Computed effects of sequential mutations in a minibinder against a putative gamma-glutamylcyclotransferase

The target is a putative gamma-glutamylcyclotransferase from Desulfobulbales, and the sequence modeled here may be one domain of it: MTHIFTYGSLMFEKVFNEVVHGDYQSCPGKVSGFVRRSILHEHYPAMLPGPVNSTIEGVLYLDIDLEDLTRLDEFEGSIYDRRGVRVMTENNIYASDAYVLRESYRNLASDQDWDPQKFEEHTIDQFLGTYFGFDR
The binder is an 89-residue helical minibinder, and the starting design reads: SEVSAERIRERAERFARRYRAKVDEYARNGVNERKMRQDILIARLEKQEMKEANPELGAELAAELKDQFIRDMRERGVDSSDAEEILNN

In silico complex, binder last:
Amino acid sequence: MTHIFTYGSLMFEKVFNEVVHGDYQSCPGKVSGFVRRSILHEHYPAMLPGPVNSTIEGVLYLDIDLEDLTRLDEFEGSIYDRRGVRVMTENNIYASDAYVLRESYRNLASDQDWDPQKFEEHTIDQFLGTYFGFDR
Amino acid sequence: SEVSAERIRERAERFARRYRAKVDEYARNGVNERKMRQDILIARLEKQEMKEANPELGAELAAELKDQFIRDMRERGVDSSDAEEILNN
Repeated sequence: MTHIFTYGSLMFEKVFNEVVHGDYQSCPGKVSGFVRRSILHEHYPAMLPGPVNSTIEGVLYLDIDLEDLTRLDEFEGSIYDRRGVRVMTENNIYASDAYVLRESYRNLASDQDWDPQKFEEHTIDQFLGTYFGFDR
Repeated sequence: SEVSAERIRERAERFARRYRAKVDEYARNGVNERKMRQDILIARLEKQEMKEANPELGAELAAELKDQFIRDMRERGVDSSDAEEILNN
């Protein structure tokens, strides 16, 4: 059982629930020491180490079971490593995992911050069609 | 600072084998679009790294690798809608 901090497409239950089979509690959370950048040619972002006071706001999902963790690992793909991070929430600080862009692939990330509001408003339906189209 | 012709040719040969194996995998197992697009992004990065490592021979070999990868995908009918755009930019 592992907590997962999400900061990109998986922040949105529409996307998360296409990947996982179980039902999980979630809450807003924040990590420090990372930046969130657009990936060139893609609609989803990468999390990278950044200045110590840089923060990312996202969604913490609690107690992900092993089968769903495997599904999340397969969905995110080989450009990320799943790493331990500290997630600040309203009530607690959690030891969680998050998908961090592998250092060898750092140049896949652009210099532009990824905007979750733009994603939700403009691209999430296209994203769902592209990556889940046959099984919608 | 510039990588030798021998070393850049060795790198190109390793990439060529890996890209061909990827196309064979796509043809055999069907395409997971996200995985294929990530493989294409990695290939683009490797092309850029070859050009930086050896501006003349590395760029020439990178262009040849890109063209072969695209041809192999098309011949097997396993092309991503954006593959050529991503690899050319």

Both the complexes and the binding outcomes described here are computed from models, not measured in an experiment.

The site on the target combines the helix residues F75, E76, N107, L108, F127, T130 and Y131, the strand residue Y80, and the loop residues I39, L40, H41, E42, Y44, G77, S78, I79, S104 and Y105. It therefore offers greasy and aromatic surface, acidic side chains, and loop backbone open to hydrogen bonding. The starting binder covers it mainly with its second helix. Binder R34 forms a salt bridge with target E76, hydrogen-bonds to the backbone of F75 and E76, and lies against Y44, F75 and Y131. R37 pairs with E42 and also reaches the H41 backbone and Y131. Q38 hydrogen-bonds to Y44 and to the backbone of E76 and S78, and touches I79. L41, I42 and L45 supply the hydrophobic contacts, E33 rests on Y131, and I86, from the fourth helix, meets H41. Each round below mutates the running best, which at first is this starting design.

The first round tests E33K/L45R, both on helix 2. E33 sits against target Y131, and L45 lies against Y105 and L108. Assuming the binder acquires E33K/L45R, the complex with the target is predicted to be about as stable as before, and the starting design remains the running best. In the model K33 moves to T130, while R45 keeps Y105 but gives up L108. The loss of greasy contact at position 45 is perhaps offset elsewhere, though the pair cannot be separated.

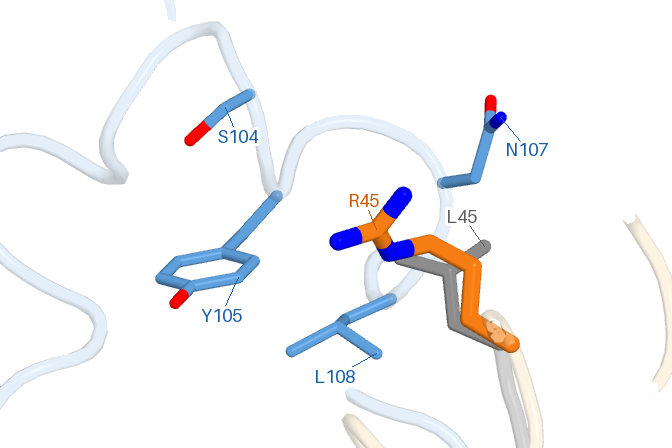
Close-up of L45R with target residues S104, Y105, N107 and L108; the old side chain is gray, the new one orange and the target blue. Throughout, dashed lines are the polar contacts of just the one model drawn; the discussion ignores those that don't recur across predictions.

The second round tests K35Q/N89Q. K35, on helix 2, only grazes target E74, and N89, at the C-terminal end, only grazes H41. Carrying K35Q/N89Q, the binder is predicted to be improved in binding in relation to the running best, and both mutations are carried forward. Q35 now hydrogen-bonds to S78, through both its side chain and its backbone, and Q38 gains contact with G77, while R37 loses Y131. Q89 touches no more than N89 did. The likely reason is that an uncharged amide suits the polar S78 loop, although N89Q was not tested apart.

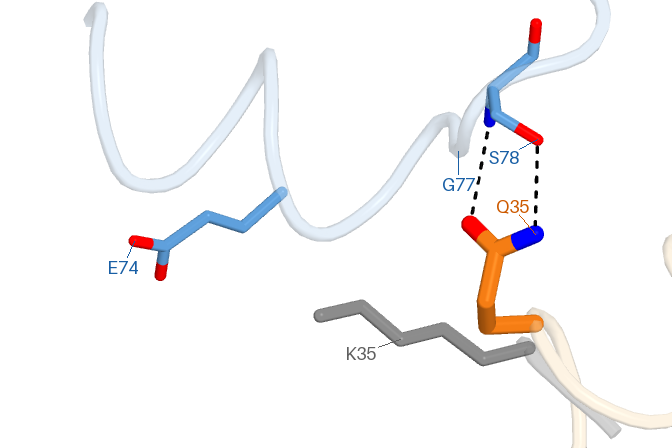
Close-up of K35Q with target residues E74, G77 and S78.

The third round tests L41Y/I86L. L41 lies against target H41, E42 and L108, and I86 covers H41 from helix 4. All told, the L41Y/I86L variant is predicted to bind the target far more weakly, and the running best stands. The model gives neither new side chain a reliable placement, so there are no contacts to compare. A bulkier, more polar tyrosine may not fit where L41 sat, but the two mutations are not separated.

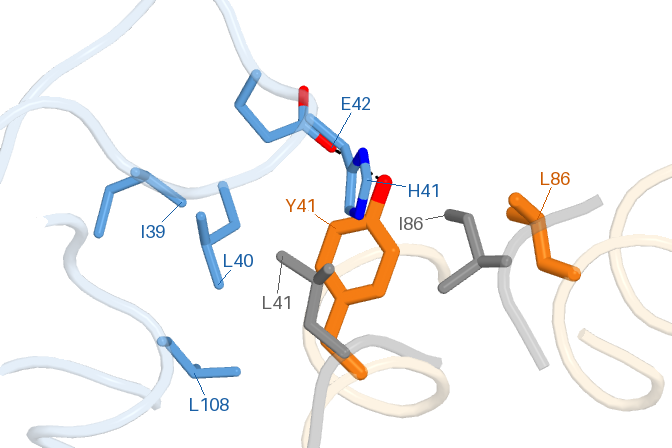
Close-up of L41Y and I86L with target residues I39, L40, H41, E42 and L108.

The fourth round tests N29H/E33D/Q38N. N29 has no steady contact with the target, and E33 rests on Y131. Q38 bonds to Y44 and to the backbone of E76 and S78, and also touches G77 and I79. Assuming the binder acquires N29H/E33D/Q38N, the complex with the target is predicted to be far less stable, and none of the three is kept. No dependable pose is available for the new residues. Both E33D and Q38N shorten a side chain that was in contact, which may cost reach, but the blame cannot be divided.

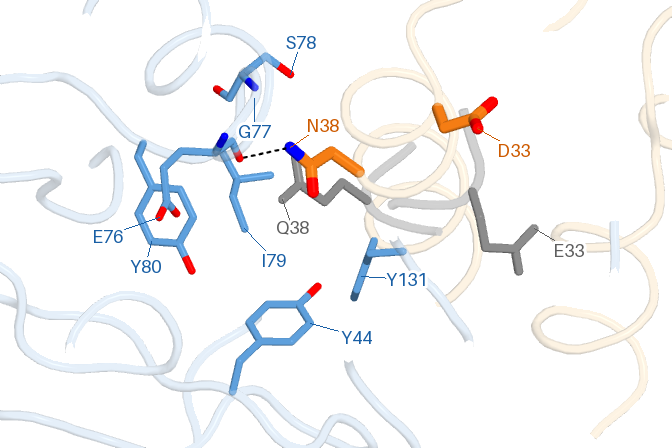
Close-up of Q38N and E33D with target residues Y44, E76, G77, S78, I79, Y80 and Y131.

The fifth round tests Q35M/Q38N/D39S. Q35 hydrogen-bonds to S78, Q38 holds the network just described, and D39 only brushes S78. Carrying Q35M/Q38N/D39S, the binder is predicted to be greatly impaired in binding in relation to the running best, which is unchanged. The new side chains again have no trustworthy position. Methionine cannot replace the side-chain hydrogen bonding of glutamine, a plausible part of the loss, but the round does not isolate it.

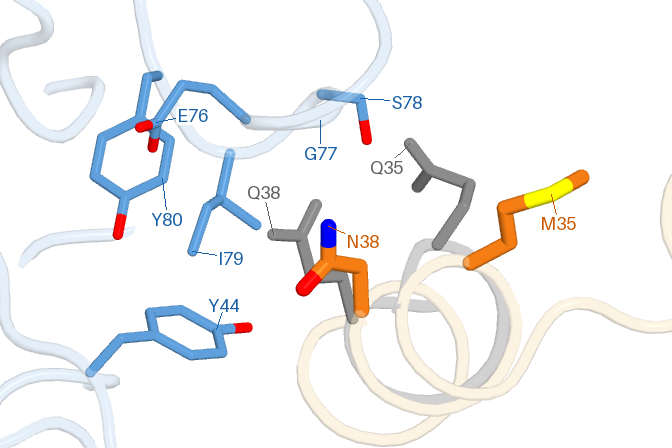
Close-up of Q38N and Q35M, with the variant laid onto the earlier design's pose, and target residues Y44, E76, G77, S78, I79 and Y80.

The sixth round tests Q35L alone, at the residue that hydrogen-bonds to the S78 side chain and backbone. All told, the Q35L variant is predicted to bind the target far more weakly, and Q35 stays. L35 makes only slight contact with E74, F75 and G77. Losses spread to its neighbors: R34 no longer bonds to the E76 backbone or lies against E76, and Q38 loses its bond to Y44. With a single mutation the effect belongs to this position, and the likely reason is that leucine has no polar group to offer S78.

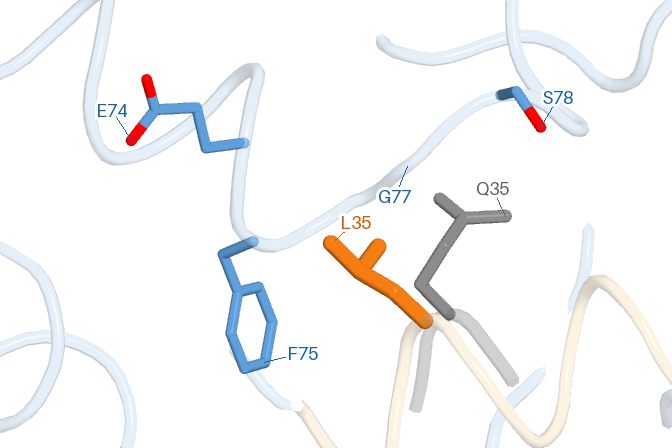
Close-up of Q35L with target residues E74, F75, G77 and S78.

The seventh round tests E33Y, replacing the glutamate that rests on target Y131. Assuming the binder acquires E33Y, the complex with the target is predicted to be more stable, and Y33 joins the running best. The tyrosine lies against both T130 and Y131. A larger aromatic side chain probably covers more of this surface than glutamate does, and glutamate's charge had no partner among the listed contacts.

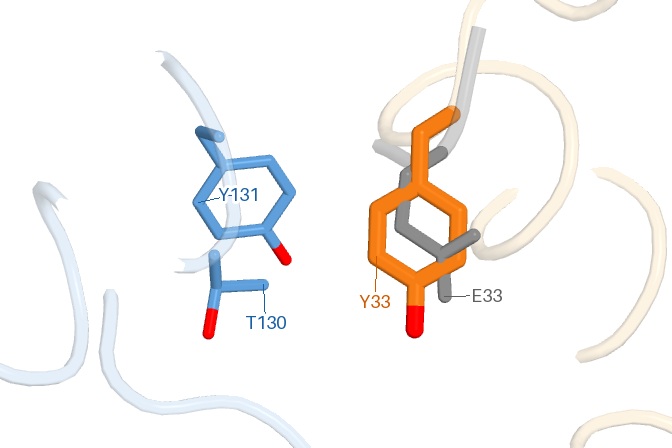
Close-up of E33Y with target residues T130 and Y131.

The eighth round tests I8L/N32S/R44M. I8, on helix 1, has no steady target contact, N32, in a loop, only grazes E74, and R44, on helix 2, only grazes L40 and H41. Carrying I8L/N32S/R44M, the binder is predicted to be improved in binding in relation to the running best, and all three mutations are carried forward. M44 now settles against H41, and L45 gains N107, while L8 and S32 have no steady contact with the target. An uncharged, flexible methionine may suit the H41 surface better than arginine, but the gain belongs to the set of three.

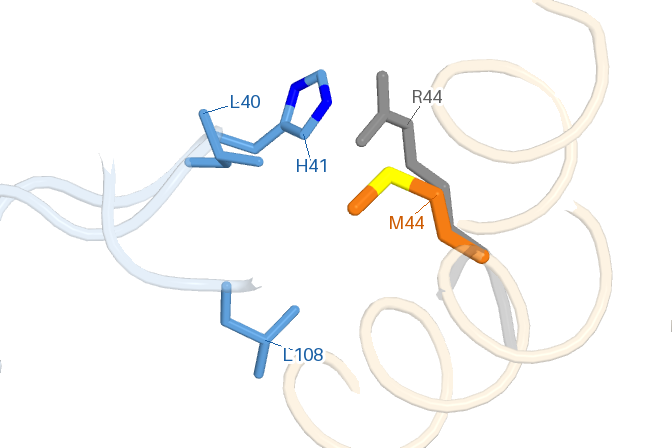
Close-up of R44M with target residues L40, H41 and L108.

The ninth round tests R34K/Q38N. R34 pairs with E76, bonds to the backbone of F75 and E76, and touches Y44, F75 and Y131. Q38 bonds to Y44 and to the backbone of E76, S78 and now I79, and touches G77 and I79. All told, the R34K/Q38N variant is predicted to bind the target far more weakly, and the running best stands. K34 keeps the salt bridge but loses the bond to the F75 backbone, and N38 loses its bonds to the E76 and I79 backbone and its contact with G77. Lysine has fewer hydrogen-bonding groups than arginine, and asparagine is shorter than glutamine, so a thinner network is the likely cause.

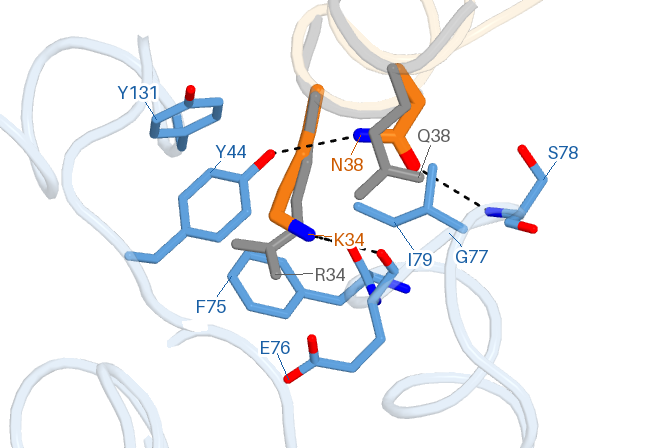
Close-up of R34K and Q38N with target residues Y44, F75, E76, G77, S78, I79 and Y131.

The tenth round tests L41A/I42V/L45M along the greasy face of helix 2. L41 covers H41, E42 and L108, I42 touches I79 and Y105, and L45 touches Y105, N107 and L108. Assuming the binder acquires L41A/I42V/L45M, the complex with the target is predicted to be far less stable, and all three original residues stay. A41 retains only a faint touch on L108, V42 loses I79, and M45 keeps all its contacts. M44 and I86 both lose H41. The small alanine probably leaves part of the surface uncovered, although the three were changed together.

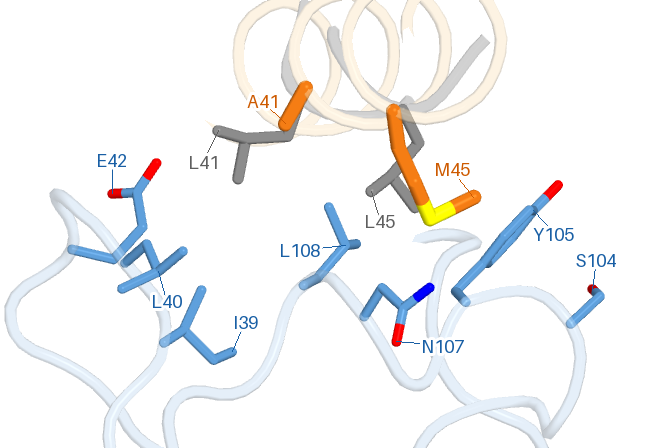
Close-up of L45M and L41A with target residues I39, L40, E42, S104, Y105, N107 and L108.

The eleventh round tests Q38R/I42Y/Q89R. Q38 carries its hydrogen-bond network, I42 touches I79 and Y105, and Q89 only grazes H41. Carrying Q38R/I42Y/Q89R, the binder is predicted to be greatly impaired in binding in relation to the running best, which is unchanged. The model places none of the new side chains with confidence. Two contact residues become much larger at once, so crowding is a reasonable suspicion, but no more than that.

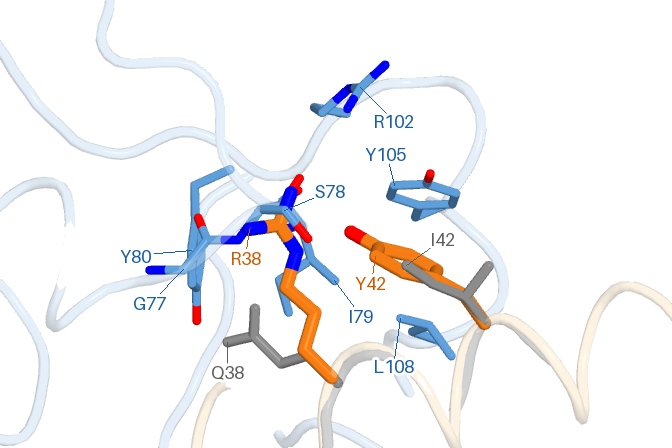
Close-up of Q38R and I42Y, with the variant laid onto the earlier design's pose, and target residues G77, S78, I79, Y80, R102, Y105 and L108.

The twelfth round tests I86Y alone, on helix 4, where isoleucine lies against H41. All told, the I86Y variant is predicted to bind the target far more weakly, and I86 stays. Y86 still lies against H41, so the contacts do not explain the size of the loss.

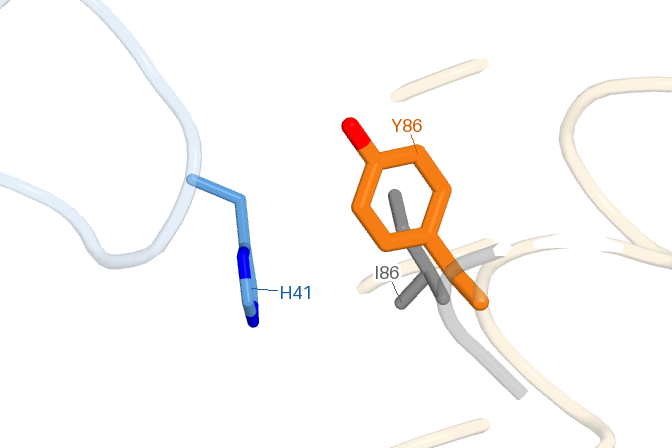
Close-up of I86Y with target residue H41.

The thirteenth round tests I42V alone, at the residue that touches I79 and Y105. Assuming the binder acquires I42V, the complex with the target is predicted to be about as stable as before, and the running best keeps I42. V42 holds Y105 but lets go of I79. Valine is only slightly smaller and just as greasy, which probably explains the mild effect.

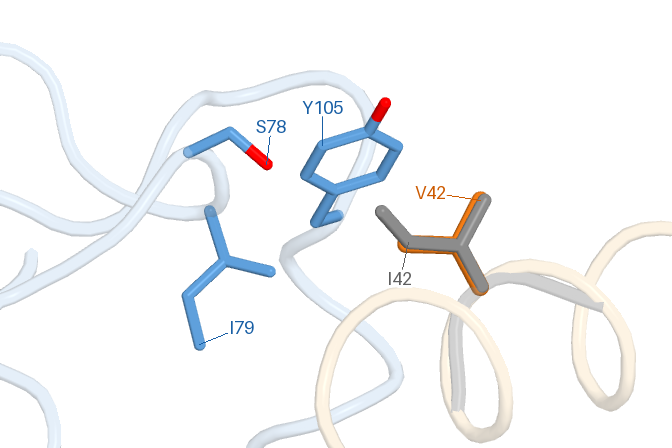
Close-up of I42V with target residues S78, I79 and Y105.

The fourteenth round tests R34I/Q38N/M44I. R34 pairs with E76 and bonds to the F75 and E76 backbone, Q38 holds its network around Y44 and the 76–79 stretch, and M44 covers H41. Carrying R34I/Q38N/M44I, the binder is predicted to be greatly impaired in binding in relation to the running best, and none of the three is kept. No reliable pose shows where the new residues go. Isoleucine at 34 cannot form a salt bridge with E76, which may well contribute, but the three effects are not separated.

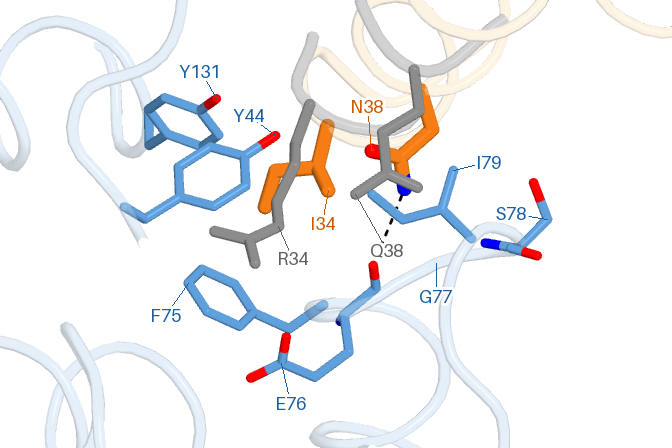
Close-up of R34I and Q38N with target residues Y44, F75, E76, G77, S78, I79 and Y131.

The fifteenth round tests R37A/D39G. R37 forms a salt bridge with E42 and hydrogen-bonds to the H41 backbone, and D39 only brushes S78. All told, the R37A/D39G variant is predicted to bind the target far more weakly, and both original residues stay. The new residues have no dependable placement. Alanine has no charge to pair with E42, a likely factor, though D39G may also matter because glycine tends to loosen a helix.

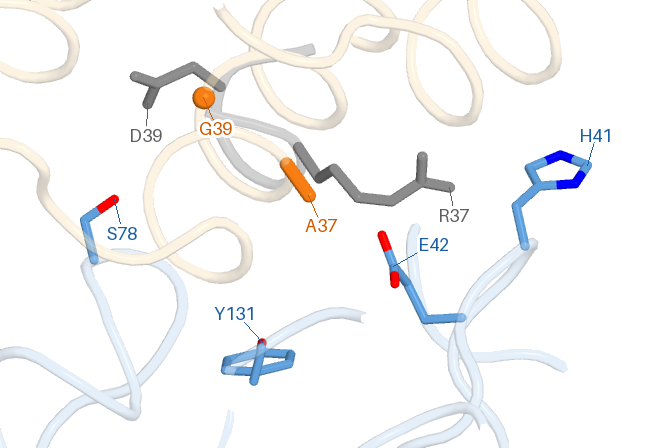
Close-up of R37A and D39G with target residues H41, E42, S78 and Y131.

The sixteenth round tests L41T alone, at the leucine that covers H41, E42 and L108. Assuming the binder acquires L41T, the complex with the target is predicted to be far less stable, and L41 stays. T41 touches only L108. Some contacts appear elsewhere, including I42 on L108, L45 on L40 and a hydrogen bond from E49 to N107, but Q38 loses G77 and the I79 backbone, and I42 loses I79. Threonine is smaller and more polar than leucine, so it probably fills this greasy spot poorly.

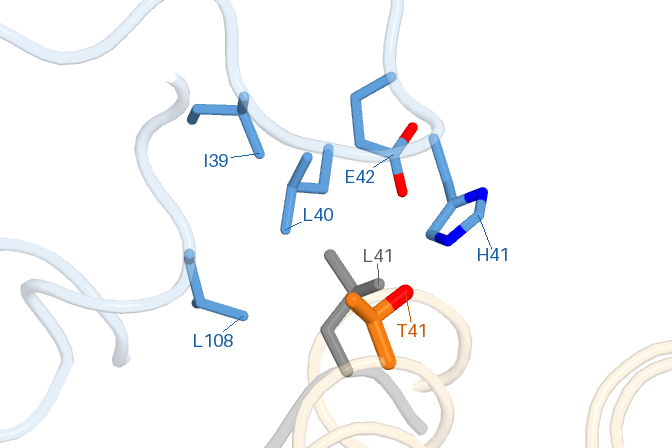
Close-up of L41T with target residues I39, L40, H41, E42 and L108.

The seventeenth round tests Y33S/I42L. Y33 lies against T130 and Y131, and I42 touches I79 and Y105. Carrying Y33S/I42L, the binder is predicted to be greatly impaired in binding in relation to the running best, which stands. S33 only grazes T130 and Y131, whereas L42 keeps both of its contacts. The lost aromatic surface at 33 is the more visible change, but the pair is not separated.

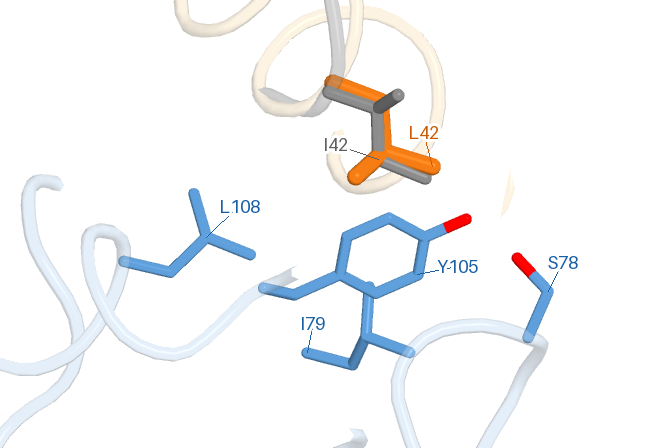
Close-up of I42L with target residues S78, I79, Y105 and L108.

The overall best is therefore the design from the eighth round, which carries I8L, N32S, E33Y, K35Q, R44M and N89Q and is predicted to bind far more strongly than the starting design: SEVSAERLRERAERFARRYRAKVDEYARNGVSYRQMRQDILIAMLEKQEMKEANPELGAELAAELKDQFIRDMRERGVDSSDAEEILNQ

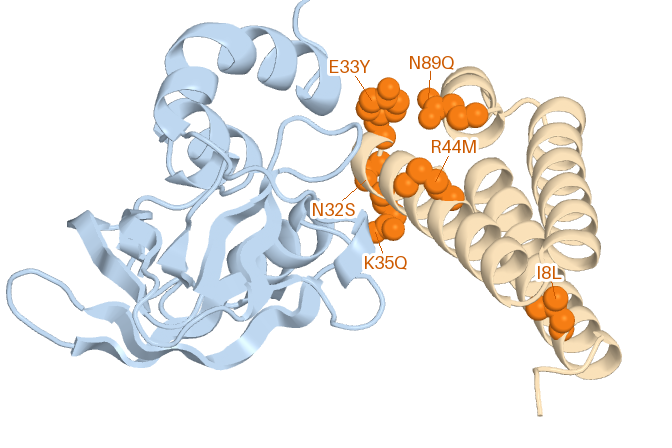
The whole final complex, with the target pale blue, the binder pale orange, and the side chains that differ from the start shown as orange spheres.

Taken together, the predictions favor a binder helix that is polar where it meets the target's 75–79 stretch and greasy where it meets H41, I79, Y105 and L108. Position 35 needs a side chain that can hydrogen-bond to S78; leucine alone is heavily penalized there. Position 33 favors a broad aromatic against T130 and Y131, while glutamate and lysine appear tolerable and small residues look risky. Position 41 favors leucine, since threonine alone costs a great deal and alanine and tyrosine fail in combinations. Position 42 accepts isoleucine or valine, with leucine and tyrosine unresolved because they were tested only alongside other mutations. Position 86 favors isoleucine over tyrosine, for reasons the contacts do not show.

Other lessons are less certain. Arginine at 34 and 37, facing E76 and E42, and glutamine at 38, bonding to Y44 and the nearby backbone, are best kept: every variant that changes them is predicted to be far weaker, but always with other mutations present. Methionine at 44 is favored only as part of a set, and position 45 seems more forgiving, as arginine there came with little net change beside E33K. What to avoid, then, is removing hydrogen-bonding groups near S78, shrinking the leucine at 41, or giving up the positive charges that face E42 and E76.